Mutating a nanobody against guanyl-specific ribonuclease Th1

Our target is guanyl-specific ribonuclease Th1, with this sequence: DTATCGKVFYSASAVSAASNAACNYVRAGSTAGGSTYPHVYNNYEGFRFKGLSKPFYEFPILSSGKTYTGGSPGADRVVINGQCSIAGIITHTGASGNAFVACGGT

Our starting nanobody, numbered straight along the chain rather than by an antibody scheme: QVQLVESGGGLVQAEGSLRLSCLVSGDISSFLFMGWYRQAPGKQREFVARINYFGITKYADSVRGRFTISKDNSKKTLYLQMGSLQPEDTAVYYCRLLHESDYWGQGTQVTVSS

Folding the sequences together gives this model.
């Protein structure tokens, strides 16, 4: 319910707020501002999402605590599925290139 | 690596009907949305219709009630059924797919004669 991405801590409420925003965009078929977020997350990294089914979508979660509405996405993402279940929190921090690693926490 | 190819455009008389197709080279069983946009000469490209993953549709006010968006996953095709066409509907129509990236087709010309 919480996550730590590199040195950035996210409270359960921050994760919930980001996932709810992502869910609203997914259900509407829209993106935040002029961005391409949310968008399909293919999971080439092979993360285990507790039996959740595709499709998965990634959406920025911001260290500022504000909900993403466009602009720079930063390094961290919440992942939800089509039923708006939280699948995981992932980050480019500590990964090579454009890859992701899972953020810490249970 | 995903390609979108529109077809079905042409010349049609006012009050006529036309069906546009958009063939997708990739899988369309998951996506954020697929949609249709159009651009008339001298005007900005404008939204026409979209369909999200769950089948929920949205239409521009100018086409509501006359156009219907749909998809067929087995044929990897997005459709736009256009009815009660008017000269103001004359434009190049573009297919769009937002998947992991934002993909656009090359466009197909629709010309509605008075």
């Amino acid at each position: 319910d919480t996550a730590t991405c590199g040195k950035v801590f996210y409270s359960a409420s921050a994760v919930s707020a980001a996932s709810n925003a992502a869910c609203n965009y997914v259900r509407a078929g829209s993106t935040a501002g002029g961005s391409t977020y949310p968008h399909v997350y293919n999971n080439y990294e092979g993360f285990r999402f507790k039996g959740l089914s595709k499709p998965f979508y990634e959406f920025p979660i911001l260290s500022s605590g504000k909900t993403y509405t466009g602009g720079s996405p930063g390094a961290d993402r919440v992942v939800i599925n089509g039923q708006c279940s939280i699948a995981g929190i992932i980050t480019h921090t500590g990964a090579s290139g454009n890859a992701f690693v899972a953020c810490g926490g249970t | 690596q995903v390609q979108l190819v529109e077809s079905g455009g042409g010349l049609v008389q006012a009050e006529g009907s036309l069906r546009l197709s958009c063939l997708v080279s990739g899988d369309i069983s998951s996506f954020l949305f697929m949609g249709w946009y159009r651009q008339a000469p001298g005007k900005q490209r404008e939204f026409v219709a979209r369909i999200n993953y769950f089948g929920i549709t949205k239409y521009a006010d100018s086409v509501r009630g006359r156009f219907t968006i749909s998809k067929d996953n087995s044929k990897k095709t997005l459709y736009l059924q256009m009815g009660s066409l008017q000269p103001e509907d004359t434009a190049v129509y573009y297919c769009r797919l937002l998947h992991e990236s934002d993909y656009w087709g090359q466009g197909t010309q629709v010309t509605v004669s008075s």

Every structure and every verdict on binding here is a prediction from a modelled interface, and none is a measurement.

We begin in the binder's CDR3, with L98V+E100D+D102G. Predicted binding by this variant trails far behind that of the starting design. In that design, L98 rests against the target's loop residue T36, while E100 only grazes the target's H39, V40 and N42, and D102 brushes T36. All three side chains get shorter, which may pull CDR3 out of reach. But the variant has no reliable pose, so we cannot see its contacts or single out one mutation.

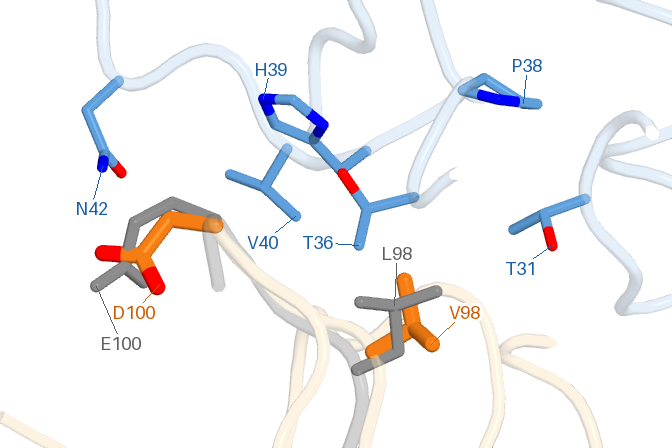
E100D and L98V near target T36, H39, V40 and N42, with old side chains gray, new ones orange and target residues blue. These views use one predicted model apiece and draw its polar contacts as dashes; only those that persist from model to model count as bonds in the text.

Round two tries S30I+L98V+D102I. For binding to the target, the combination is predicted to be highly detrimental. The binder's S30, in CDR1, normally sits against target P55, and isoleucine may be too bulky there. Again the model cannot place the nanobody with confidence. L98V is common to both rounds, which makes it a suspect, though it never appears alone.

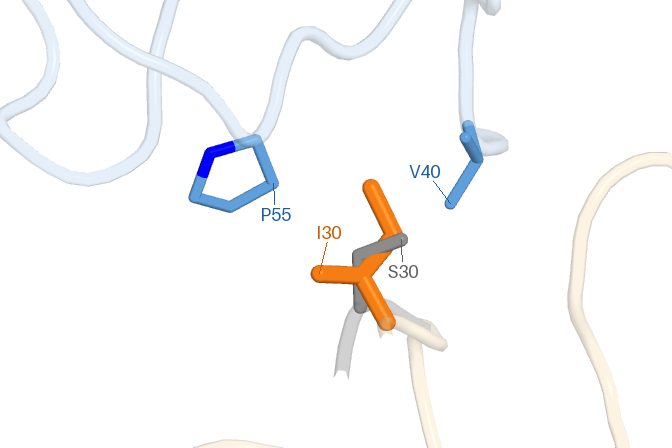
S30I beside target V40 and P55.

Round three pairs two CDR1 mutations, I28T+F33Y. This variant is expected to bind much less strongly. The binder's I28 has no lasting contact with the target, whereas F33 lies against target G29, just past the end of a helix. Glycine lets a ring come very close, so an added hydroxyl may not fit. With no trustworthy pose, though, an indirect effect of I28T is also possible.

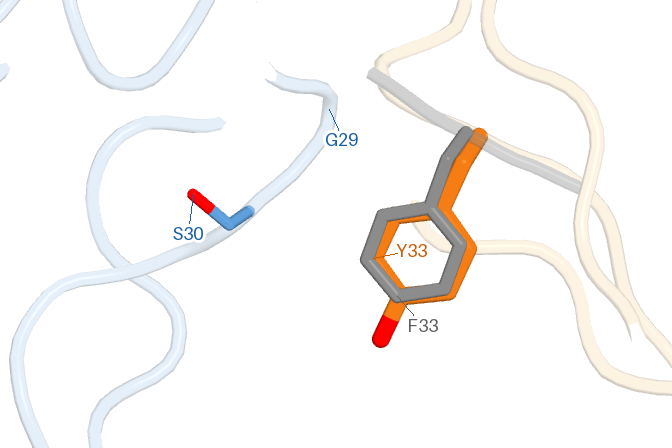
F33Y with target G29 and S30.

Round four makes a single mutation, F31L. Should it be made, recognition of the target is expected to deteriorate sharply, leaving no dependable pose. The binder's F31 hydrogen bonds through its backbone to Y57, on a target strand. Leucine has the same backbone, so that contact does not explain the result. Perhaps the aromatic ring helps hold CDR1 in shape.

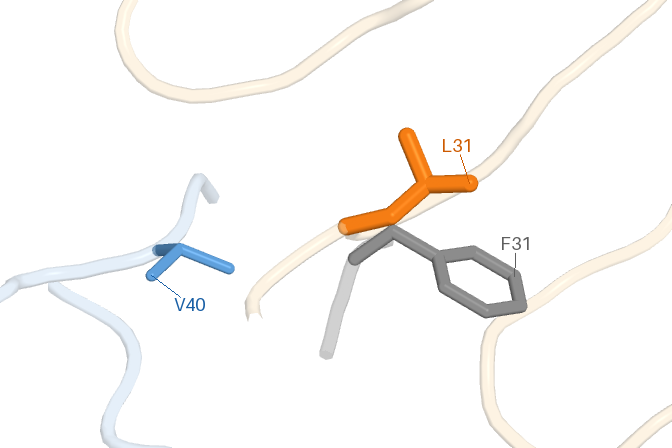
F31L next to target V40.

In round five, the N52I variant is built from the starting design. Toward the target, it is predicted to be by far the weaker binder. N52, in CDR2, hydrogen bonds to the backbone of R27 in the target's helix. Isoleucine cannot make that bond, and it would put a branched, greasy group against polar backbone atoms. Either might be why no convincing complex emerges.

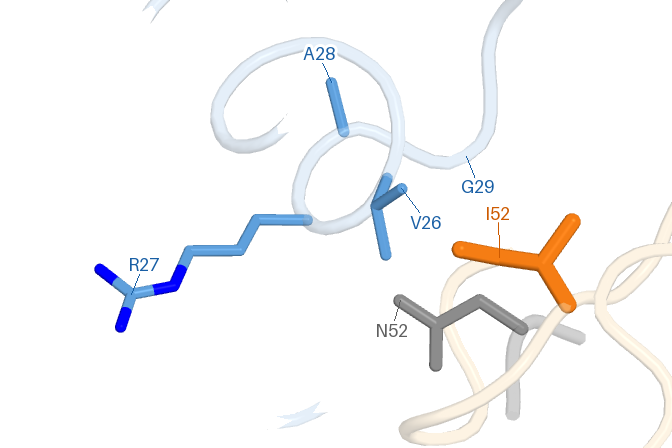
N52I alongside target V26, R27, A28 and G29.

Round six returns to CDR1 with F31D. This mutation is predicted to disfavor complex formation, and heavily. The pose becomes too uncertain to tell whether the backbone bond to target Y57 survives. A hydrophobic replacement and a charged one have now fared alike, so what matters may be the ring that both remove.

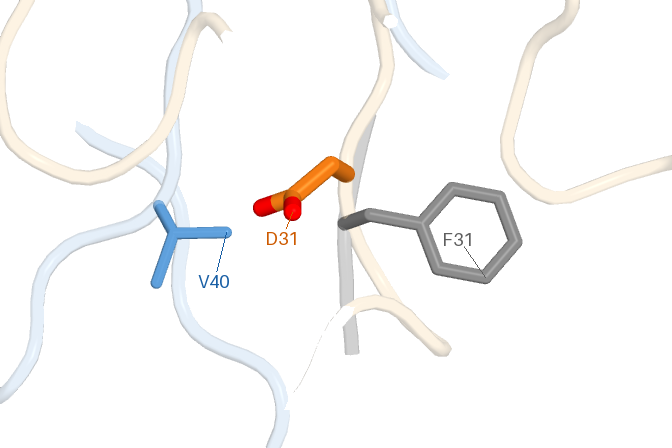
F31D near target V40.

Round seven moves one position along, to L32T. Modelled binding by this variant falls well short of the best design so far, still our starting sequence. The binder's L32 nestles among target V26, G29, P38 and Y57, touching the helix, loops and a strand at once. Threonine is shorter and partly polar, and presumably cannot fill that largely hydrophobic patch. No firm pose remains.

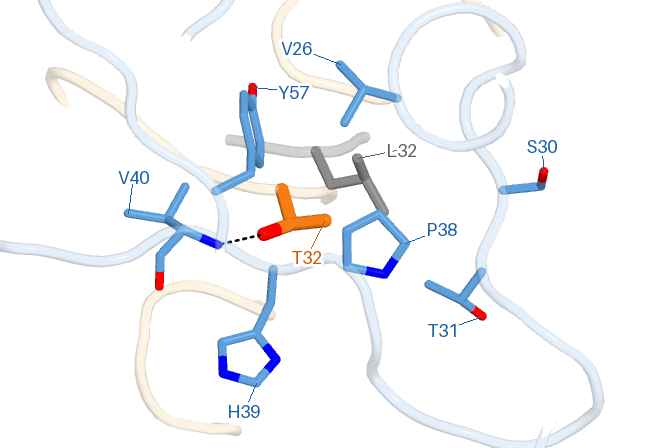
L32T among target V26, P38, Y57 and their neighbors.

Round eight tests L32I. For binding to the target, it is predicted to be severely detrimental, again without a credible pose. Isoleucine matches leucine in size and hydrophobicity, but it branches one carbon closer to the backbone. So we can infer that the space between target V26, P38 and Y57 selects for shape as well as greasiness.

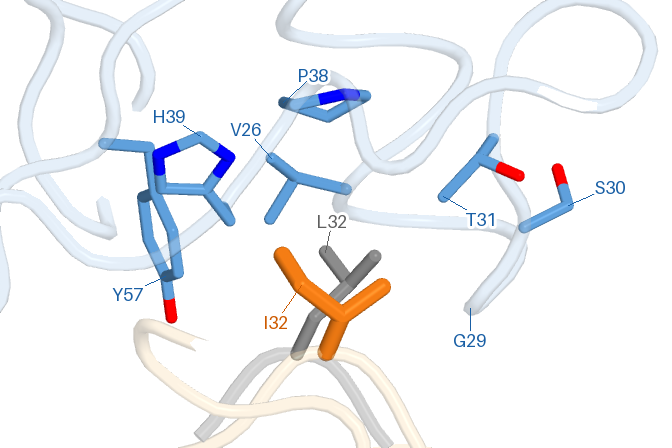
L32I surrounded by target V26, G29, P38 and Y57.

Round nine is L32G. The variant is computed to bind far more weakly, and the model settles on no clear arrangement. Glycine removes the side chain that bridged target V26, G29, P38 and Y57, and it may loosen CDR1 too. That fits the idea that this spot needs filling.

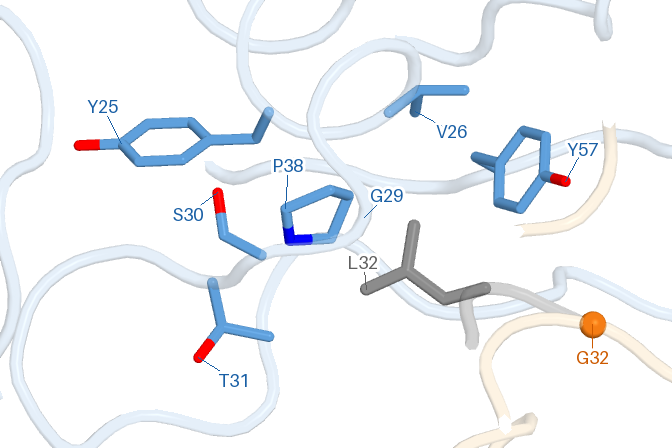
L32G laid onto the earlier design's pose, with target V26, G29, P38 and Y57.

Round ten combines F33L+R50K+Y53F. Should these be made, predicted recognition of the target will deteriorate badly. They look conservative, but each alters a contact residue. The binder's F33 loses the ring that covers target G29, and Y53, which leans on target P55, loses its hydroxyl. R50 hydrogen bonds to the backbone of target A28 and G29, a span that lysine's single amino group may not cover. Lacking a reliable pose, we cannot apportion the damage.

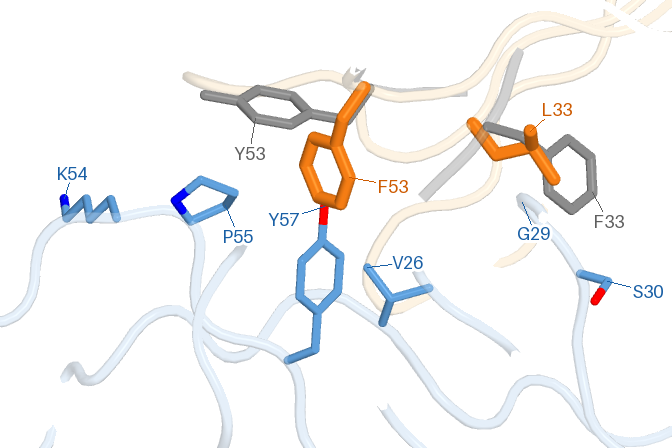
Y53F and F33L laid onto the earlier design's pose, near target G29, P55 and Y57.

In round eleven, N52S+I56V is built into CDR2 of the best design so far. Toward the target, the variant is predicted to be the stronger binder, and we carry both mutations forward. Serine gives up the hydrogen bond to the backbone of target R27 and only skims target V26 through G29. V56 lightly touches target R27 and A28, where isoleucine grazed only R27. The binder's R50 also loses its bond to target A28.

So the contacts don't explain the gain. Smaller side chains may let CDR2 sit more comfortably against the helix, though we cannot credit either mutation alone. The bond from position 52 is evidently dispensable here, which points toward bulk or greasiness as the trouble with N52I.

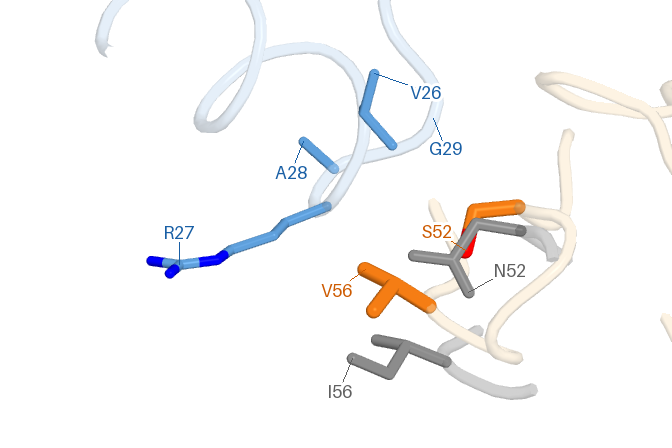
N52S and I56V facing target V26, R27, A28 and G29.

Round twelve adds F33L+S52D to this new design. The pair is expected to work strongly against complex formation, and no secure pose is found. Where the binder's S52 skims the end of the target's helix, aspartate would bring a negative charge toward backbone carbonyls, which could repel it. Meanwhile F33L again removes the ring over target G29. Either could be responsible.

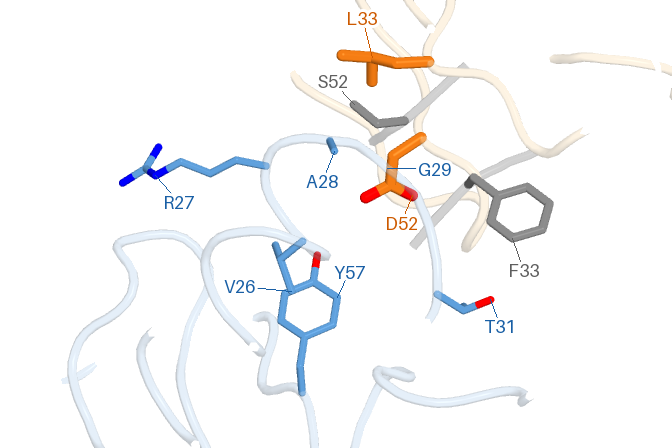
S52D and F33L with target V26, R27, A28 and G29.

Round thirteen tries H99Y, in CDR3. Predicted binding by this variant surpasses that of the best design so far, so we keep it. Histidine pairs backbone to backbone with target V40 and rests against that residue. Tyrosine preserves both interactions and adds a hydrogen bond to target N42, while the binder's D102 settles against target T36. The longer ring, tipped with a hydroxyl, plausibly reaches a partner that histidine cannot.

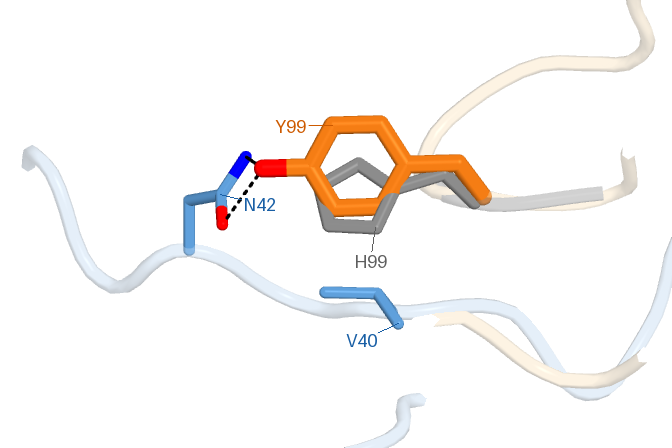
H99Y beside target V40 and N42.

Round fourteen brings together F31R+F54I+Y99W. For binding to the target, the set is expected to be very detrimental. The binder's position 31 loses its ring, F54 loses the flat face it lays on target G82, and tryptophan lacks the hydroxyl with which Y99 presumably reaches target N42. There is no dependable pose to inspect, and with three mutations we cannot judge tryptophan by itself.

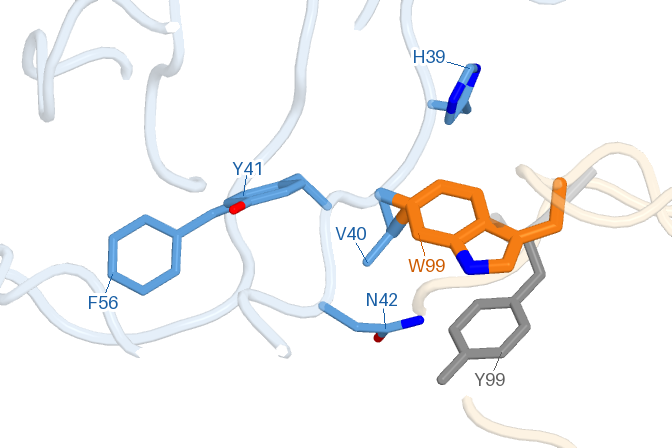
Y99W near target H39, V40, Y41 and N42.

Round fifteen changes CDR1 with I28V+S29D+F31Y. This variant is predicted to bind more strongly, and it becomes the best design so far. The binder's S29 had no steady partner, but D29 forms a salt bridge with target K54. Y31 keeps an aromatic ring and the backbone bond to target Y57, while V28, like isoleucine, makes no stable contact. Elsewhere, the binder's F54 and V56 close onto target V26 and A28 respectively, and D102 leaves target T36. The salt bridge is an attractive explanation, but the three mutations arrive together and share the credit.

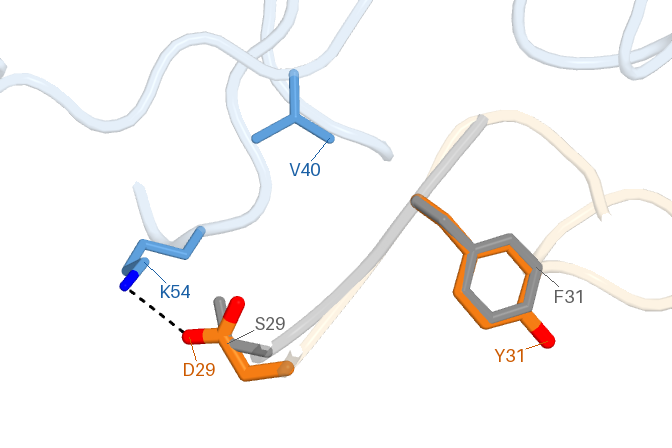
F31Y and S29D with target V40 and K54.

Round sixteen tests L32D. Should it be made, recognition of the target is predicted to deteriorate drastically, with no well-defined pose. Aspartate branches where leucine does, but it would bury a charge among target V26, P38 and Y57. Taken with the other replacements, this suggests the position needs both leucine's shape and its hydrophobicity.

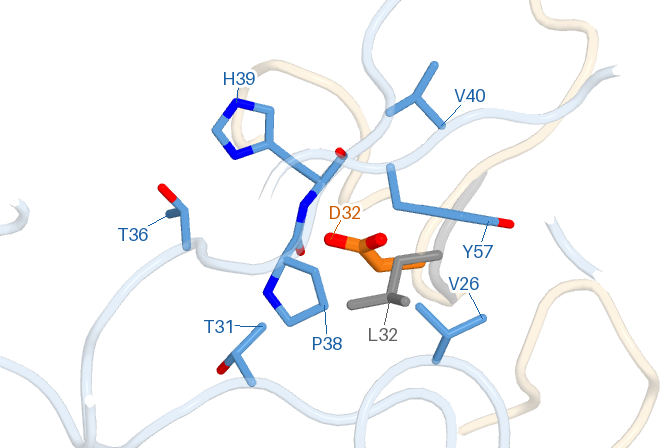
L32D laid onto the earlier design's pose, amid target V26, P38 and Y57.

In round seventeen, the Y99N variant is built from the best design so far. Toward the target, it is computed to be the weaker binder. Asparagine keeps the backbone pairing and the packing with target V40, but loses the hydrogen bond to target N42. The binder's E100 picks up a bond to N42 instead, apparently without making up the difference. That supports the value of tyrosine's reach.

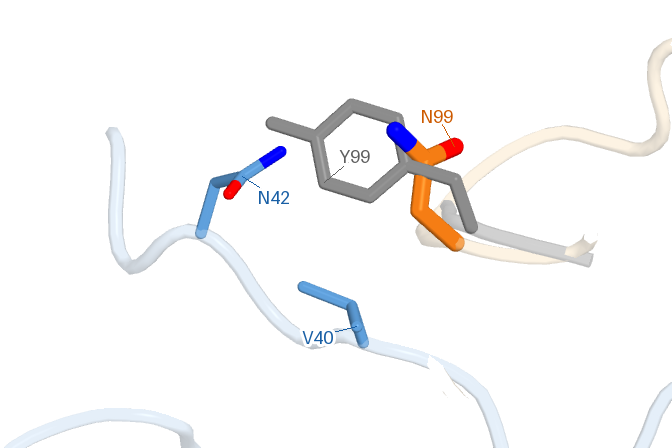
Y99N next to target V40 and N42.

Round eighteen tries S52N+Y99K. Together they are predicted to disfavor complex formation by a wide margin. N52 regains its bond to the backbone of target R27 and presses on target G29. The binder's R50 recovers its bond to target A28, and the binder's S30 meets target V40. However, K99 keeps only the backbone pairing with V40, losing the packing there and the bond to target N42. The binder's F54 and V56 also come away from the target's helix. We cannot separate the two mutations, but restored hydrogen bonds seem not to repay those losses.

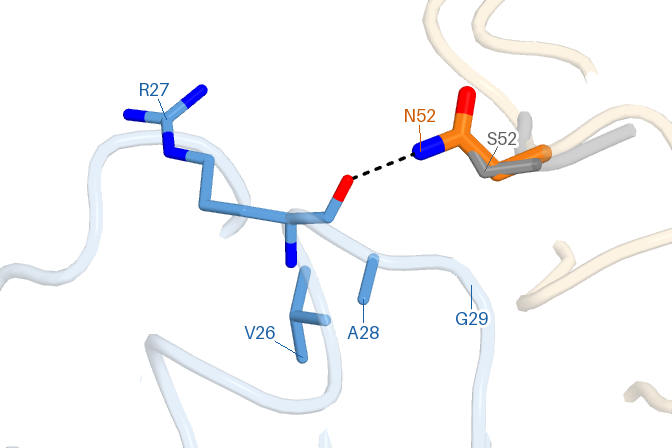
S52N against target V26, R27, A28 and G29.

Round nineteen is L98N. Predicted binding by this variant trails that of the best design so far. The binder's L98 lies against target T36 and H39, whereas asparagine only brushes target T31, P38 and H39. The binder's V56 also loses its hold on target A28. A polar amide seems a poor substitute for leucine's hydrophobic packing against this loop, so L98 stays.

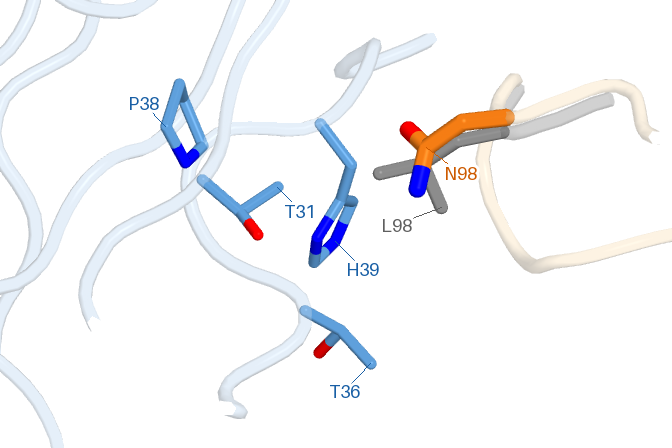
L98N with target T31, T36, P38 and H39.

The best design overall is therefore the one from round fifteen, carrying I28V+S29D+F31Y+N52S+I56V+H99Y. It is predicted to bind far better than the starting nanobody, with a confidently modelled interface.

Here is its sequence: QVQLVESGGGLVQAEGSLRLSCLVSGDVDSYLFMGWYRQAPGKQREFVARISYFGVTKYADSVRGRFTISKDNSKKTLYLQMGSLQPEDTAVYYCRLLYESDYWGQGTQVTVSS

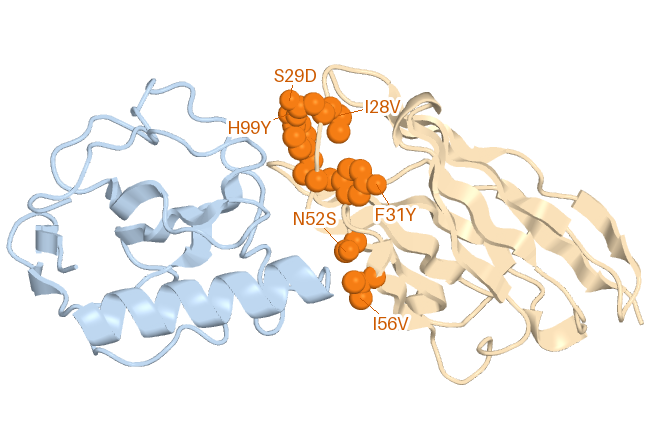
The whole final complex, with the target pale blue, the binder pale orange and side chains that differ from the start as orange spheres.

So what does this target want from a binder? In CDR1, the predictions favor leucine at position 32, fitted among target V26, G29, P38 and Y57. They favor an aromatic ring at 31, whose backbone bonds to target Y57, and an aspartate at 29, within reach of target K54. The binder's S30 on target P55 and F33 on target G29 look worth keeping, although neither was mutated alone.

In CDR2, the predictions favor the small pair S52 and V56 beside the target's helix. Around them, R50 bonds to the backbone of target G29, Y53 rests on target P55, and F54 covers target V26, Y57 and G82. In CDR3, they favor leucine at 98 against target T36 and H39, and tyrosine at 99, which holds target V40 and reaches N42.

The predictions argue against reshaping, shrinking or charging the binder's L32, removing the ring at 31, placing a bulky hydrophobe at 52, and putting asparagine at 98 or 99. What they favor is a close fit, with polar groups placed where they can reach a partner without disturbing the packing.